# Substitutions in a nanobody against a bacterial CRM domain-containing protein

Target, a bacterial CRM domain-containing protein: MTQLKGFQRKYLRELAHSLKPVVSIGQKGITDAVIRTIDEALDTHELIKLKLLAFKEKDQKKEIIERIEVENKCEVAGTIGHTAILFRQHQDPEKRKITLP

Starting nanobody (both chains are numbered sequentially): EVQLVESGGGVVQPGGSLRLSCAASGSDFSAYTLAWYRQAPGKQRELVALIGPSGRTSSADSVKGRFTISRVNAKDTVYLQMNSLRPEDTALYYCYMQRSRSGRYDDYWGQGTLVTVSS

All structures and outcomes here came from computational prediction, and real binding may differ.

## Tyr105→Arg

Tyr105→Arg, in CDR3, was predicted to diminish binding. The tyrosine had rested against the target's Lys73 and Cys74 and hydrogen-bonded to the Cys74 backbone. With arginine, the model found no reliable placement for the binder, perhaps because a positive charge replaced an aromatic ring beside Lys73.

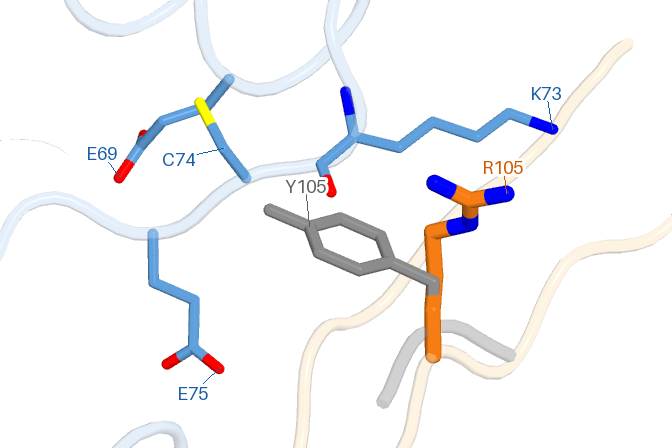
Tyr105→Arg overlaid on the baseline pose near target Lys73 and Cys74, with the old side chain gray, the new one orange and target residues blue. In every panel, a dashed line is a polar contact in that particular model; the text goes by what most predictions agree on, which may be fewer bonds.

## Arg99→Met

Arg99→Met left predicted binding about the same. This CDR3 arginine only grazed the target's Met1 and Thr2, and methionine grazed Met1, so the charge seemed dispensable. The binder's Ser100 also lost its hydrogen bond to target Glu75 without evident cost. The baseline, the best design so far, kept arginine.

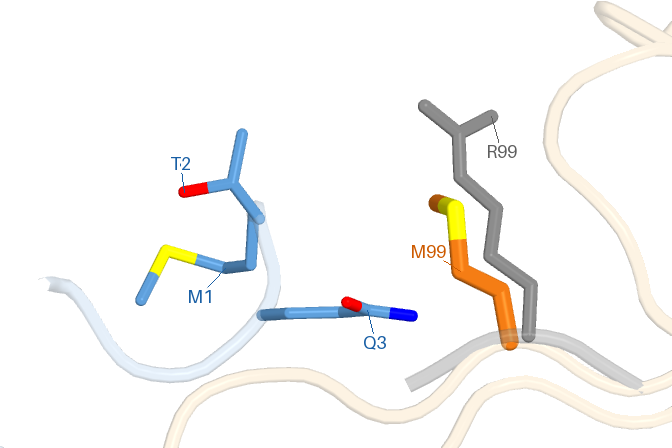
Arg99→Met beside target Met1, Thr2 and Gln3.

## Arg56→Lys + Tyr105→Lys

With Arg56→Lys + Tyr105→Lys, the nanobody was less likely to bind, by the model, and its position became uncertain. Arg56 in CDR2 had lain along a target helix, forming a salt bridge with Glu66. Lysine preserved that charge, whereas at 105 it again put a cation near target Lys73. That was a plausible cause, but the two substitutions were not separated.

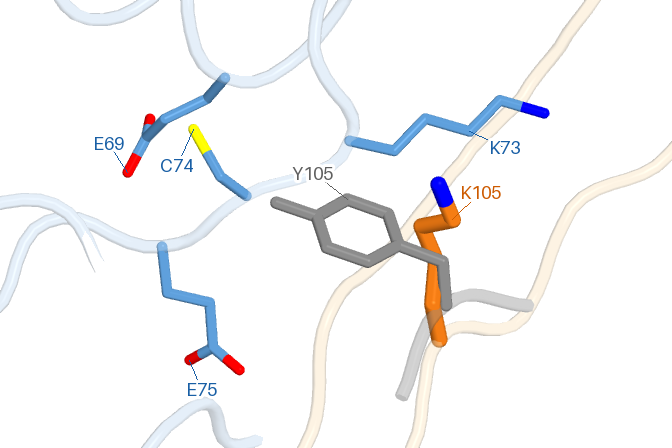
Tyr105→Lys overlaid on the baseline pose near target Lys73 and Cys74.

## Thr57→Leu

Thr57→Leu, in CDR2, was computed to be neutral and was not kept. Both side chains merely brushed the target's Glu63, which suggested that a larger hydrophobic group had little to bury itself against here.

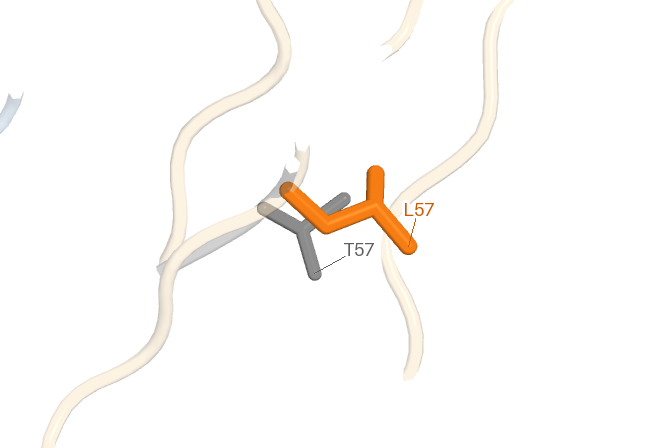
Thr57→Leu, with no target residue close enough to be drawn.

## Leu50→Glu + Ser102→Pro

The model rated Leu50→Glu + Ser102→Pro unfavorable and gave no dependable pose. Leu50 in CDR2 had covered the target's Arg67 and Val70, while Ser102 in CDR3 lightly touched Thr2, Gln3 and Glu75. Either a charge on the helix face or proline's restriction of the loop could have been responsible.

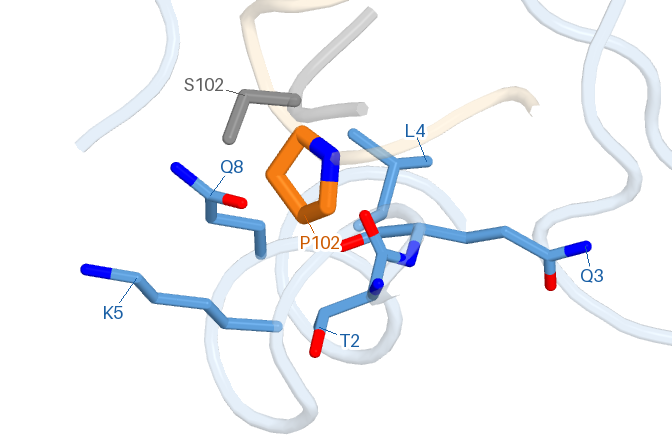
Ser102→Pro overlaid on the baseline pose near target Thr2, Gln3 and Leu4.

## Gly103→Tyr

Gly103→Tyr made no appreciable difference to predicted binding, and glycine stayed. The backbone of this CDR3 glycine had hydrogen-bonded to the target's Glu75. Tyrosine gave up that bond and leaned on target Gln89 instead, apparently an even trade.

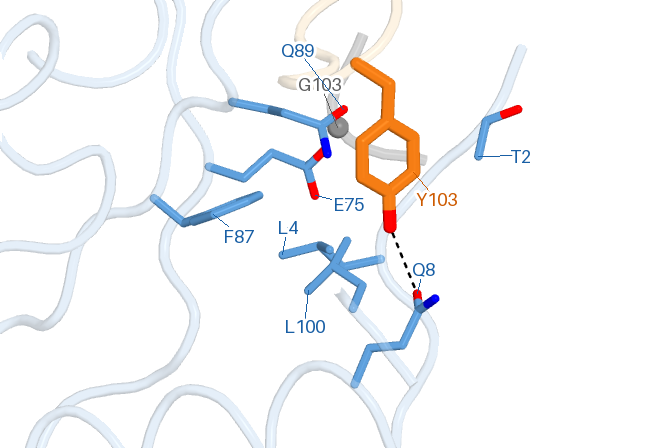
Gly103→Tyr among target residues including Glu75, Phe87 and Gln89.

## Leu50→Thr

Leu50→Thr was predicted to weaken binding. Leucine's contacts with the target's Arg67 and Val70 gave way to an uncertain pose. Threonine is shorter and more polar, and probably could not cover the valine and the hydrocarbon stem of the arginine as well.

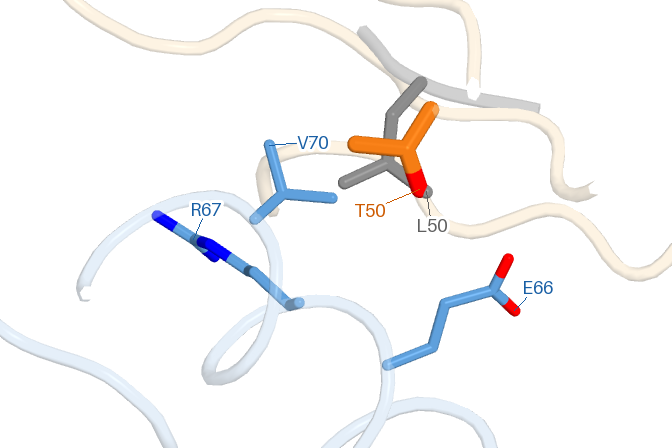
Leu50→Thr facing target Glu66, Arg67 and Val70.

## Tyr96→Leu

Tyr96→Leu, at the base of CDR3, made binding less likely, by the model, which no longer settled on a pose. The tyrosine had only skimmed the target's Val70 and Lys73, so its contacts did not explain the result. It may have supported the binder's own loop.

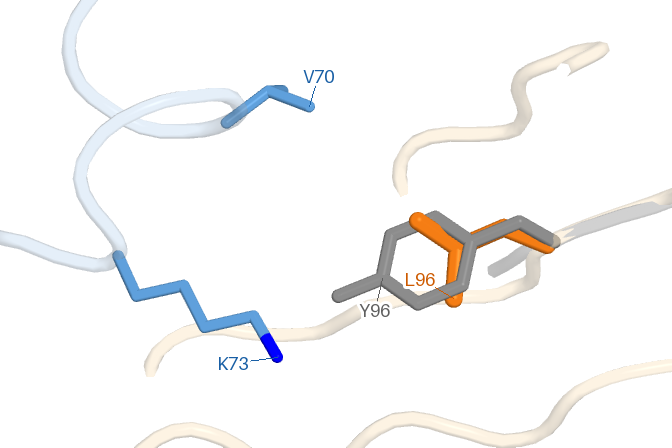
Tyr96→Leu overlaid on the baseline pose near target Val70 and Lys73.

## Leu50→Glu

On its own, Leu50→Glu was computed to be unfavorable. The binder again lacked a reliable pose, showing that the earlier proline was not needed for this effect. Although glutamate might have paired with target Arg67, a nonpolar contact with that residue and Val70 appeared to matter more.

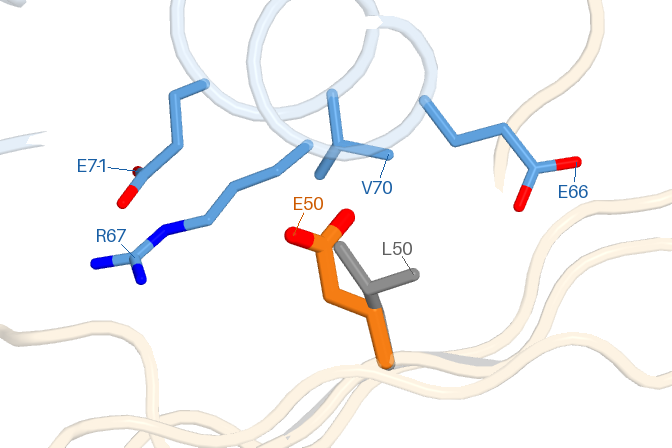
Leu50→Glu overlaid on the baseline pose near target Glu66, Arg67, Val70 and Glu71.

## Gly52→Leu

Gly52→Leu was predicted to boost binding greatly and became the baseline. This CDR2 glycine had made no consistent contact, whereas leucine reached the target's Glu66, probably filling a gap against the nonpolar part of its side chain. The binder's Ser58 also gained contact with target Arg67. Together these seemed to outweigh the loss of CDR3 contacts from Ser100 to target Glu75 and from Tyr105 to target Cys74.

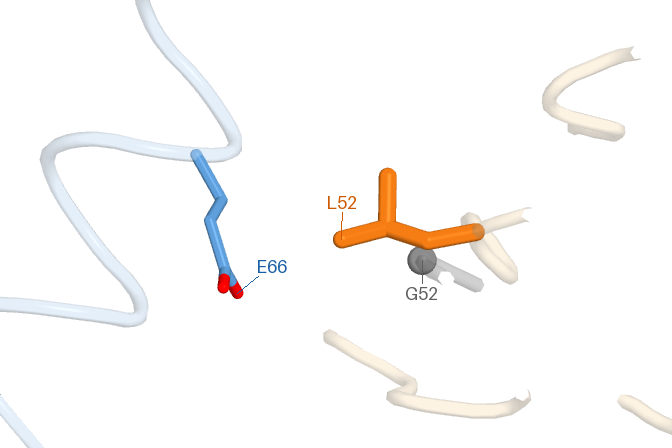
Gly52→Leu next to target Glu66.

## Gln98→Glu

Gln98→Glu sharply diminished predicted binding. In the baseline, this CDR3 glutamine sat against the target's Val70 and hydrogen-bonded to its backbone; with glutamate, the binder could not be placed reliably. Glutamate has nearly the same shape but cannot donate a hydrogen bond to a carbonyl, a likely reason for the drop.

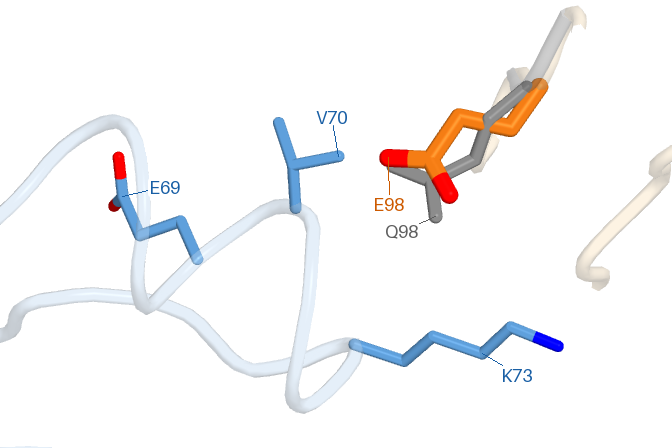
Gln98→Glu overlaid on the baseline pose near target Glu69, Val70 and Lys73.

## Leu50→Phe

Leu50→Phe was predicted to strengthen binding and was carried forward. The ring kept leucine's contacts with the target's Arg67 and Val70 and extended to Glu66. Given the threonine and glutamate results, this site appeared to reward a broad nonpolar surface.

Elsewhere, the binder's Ser100 regained target Glu75 and Ser102 formed a backbone hydrogen bond with target Thr2. Ser58 lost its helix contacts, and Arg56 lost a salt bridge to target Asp59.

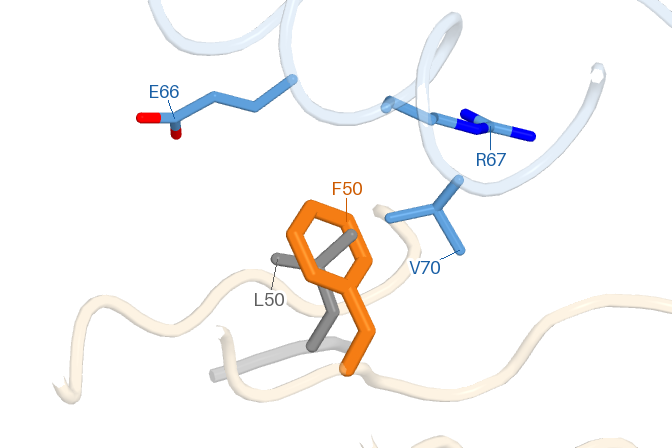
Leu50→Phe against target Glu66, Arg67 and Val70.

## Thr33→Lys + Ser58→Tyr

Thr33→Lys + Ser58→Tyr was computed to be favorable, and both entered the baseline. In CDR1, threonine had grazed the target's Val70, and lysine grazed both Val70 and Glu69. In CDR2, tyrosine replaced a serine with no stable contact, lying across target Glu63 and Arg67 and hydrogen-bonding to the latter. The binder's Gln98 also gained contact with target Lys73, while Ser100 lost its hydrogen bond to Glu75. The tyrosine made the more visible contacts, but neither substitution was tested alone.

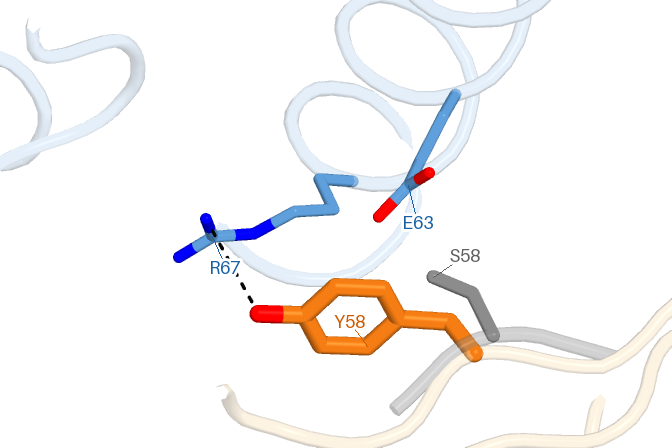
Ser58→Tyr beside target Glu63 and Arg67.

## Lys33→Ile

Lys33→Ile weakened predicted binding, so lysine remained. Isoleucine made firmer contact with the target's Val70, and the binder's Gln98 gained a hydrogen bond to the Glu69 backbone, so the contacts alone did not account for the decline. Lysine may have offered a loose attraction to the acidic Glu69.

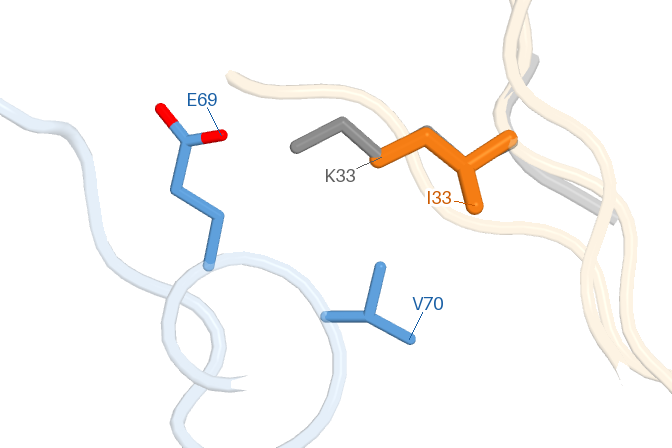
Lys33→Ile near target Glu69 and Val70.

## Gly103→Asn

Gly103→Asn left the nanobody much less likely to bind, by the model. In this baseline, the glycine backbone hydrogen-bonded to the target's Glu75 and Gln89. Asparagine bonded through its backbone to target Arg96 instead. The binder's Arg104 lost target Gln89 and Gln98 lost target Lys73, although Tyr105 gained contacts at Cys74 and Glu75.

Tyrosine had been tolerated here in the starting design, so size alone was an unlikely explanation. Disrupting the backbone bond to Gln89, absent at the start, may have been the greater cost.

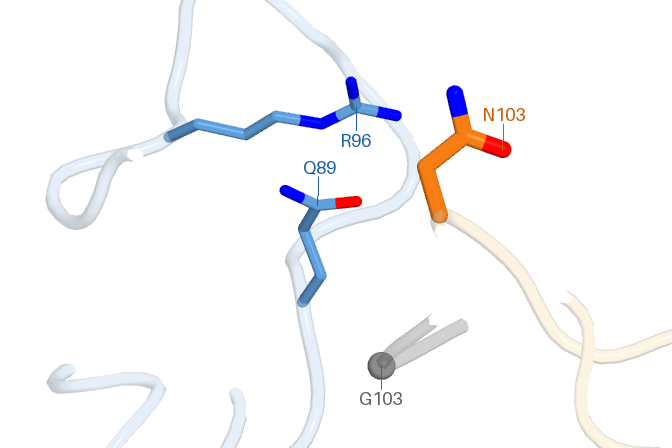
Gly103→Asn near target Gln89 and Arg96, with the earlier binder overlaid on the new pose.

## Arg99→Ser + Tyr105→Phe

Arg99→Ser + Tyr105→Phe was predicted to diminish binding. Serine lost arginine's faint contact with the target's Thr2. Phenylalanine kept tyrosine's contact with target Lys73 and its backbone bond to Gln91, but lay against Cys74 rather than Arg88 and Gln91. The binder's Ser100 and Gly103 both lost their hold on target Glu75, despite a new backbone bond between Ser100 and Thr2. The loop seemed to have shifted, though neither substitution could be singled out.

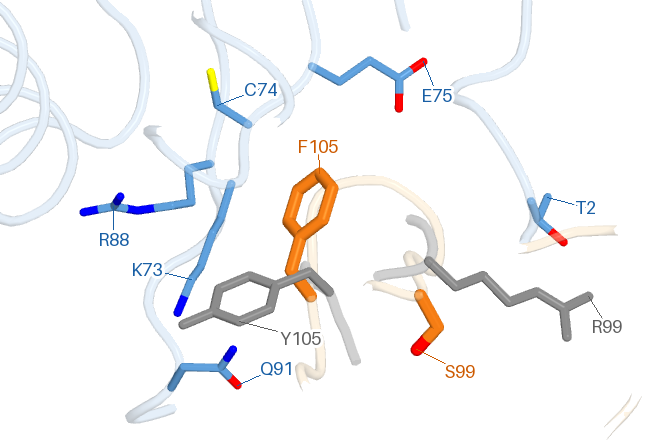
Tyr105→Phe and Arg99→Ser with target Thr2, Lys73, Cys74, Glu75, Arg88 and Gln91.

## Arg56→Glu

Arg56→Glu had little net effect on predicted binding, and arginine was retained. Arginine formed salt bridges with the target's Asp59 and Glu66 but sat near the positive Lys62. Glutamate reversed the pattern, pairing with Lys62 while approaching the negative Glu66. On this mixed surface, either charge probably met both attraction and repulsion.

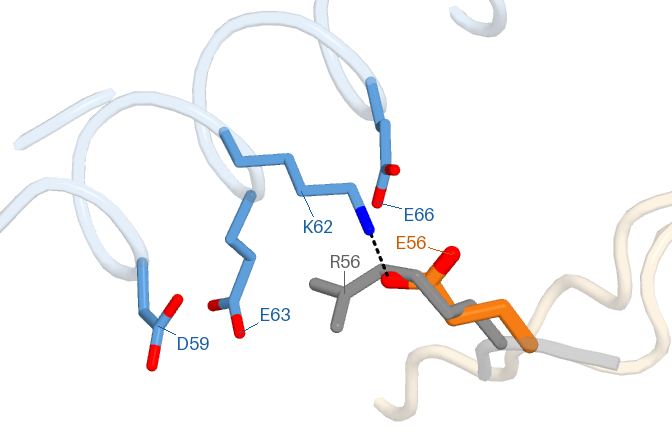
Arg56→Glu among target Asp59, Lys62, Glu63 and Glu66.

## What the predictions favor for this target

The best design carried Thr33→Lys + Leu50→Phe + Gly52→Leu + Ser58→Tyr. It had a confidently modelled interface and was predicted to bind far better than the starting nanobody.

Its sequence: EVQLVESGGGVVQPGGSLRLSCAASGSDFSAYKLAWYRQAPGKQRELVAFILPSGRTYSADSVKGRFTISRVNAKDTVYLQMNSLRPEDTALYYCYMQRSRSGRYDDYWGQGTLVTVSS

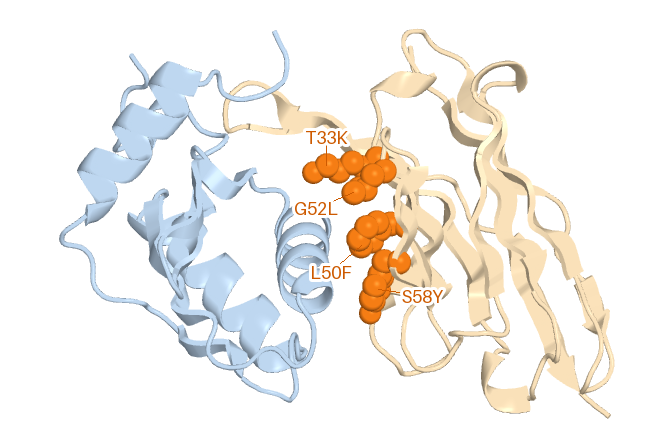
The whole final complex, with the target pale blue, the binder pale orange and side chains that differ from the start as orange spheres.

The predictions favored bulky, largely nonpolar CDR2 side chains against the target helix bearing Glu63, Glu66, Arg67 and Val70, despite its many charges. Leucine at binder position 52 and phenylalanine at 50 had the clearest support. Tyrosine at 58 and lysine at 33 were favored as a pair, while position 56 accepted either charge.

In CDR3, the model favored a hydrogen-bond donor at 98 for the target's Val70 backbone, glycine at 103 to preserve backbone bonds to target Glu75 and Gln89, and tyrosine at 96 and 105. Binder Asp107 supplied a salt bridge to target Lys73, though it was never varied.

The computed results argued against threonine or glutamate at binder position 50, isoleucine at 33, leucine at 96, glutamate at 98, asparagine at 103 and a positive charge at 105.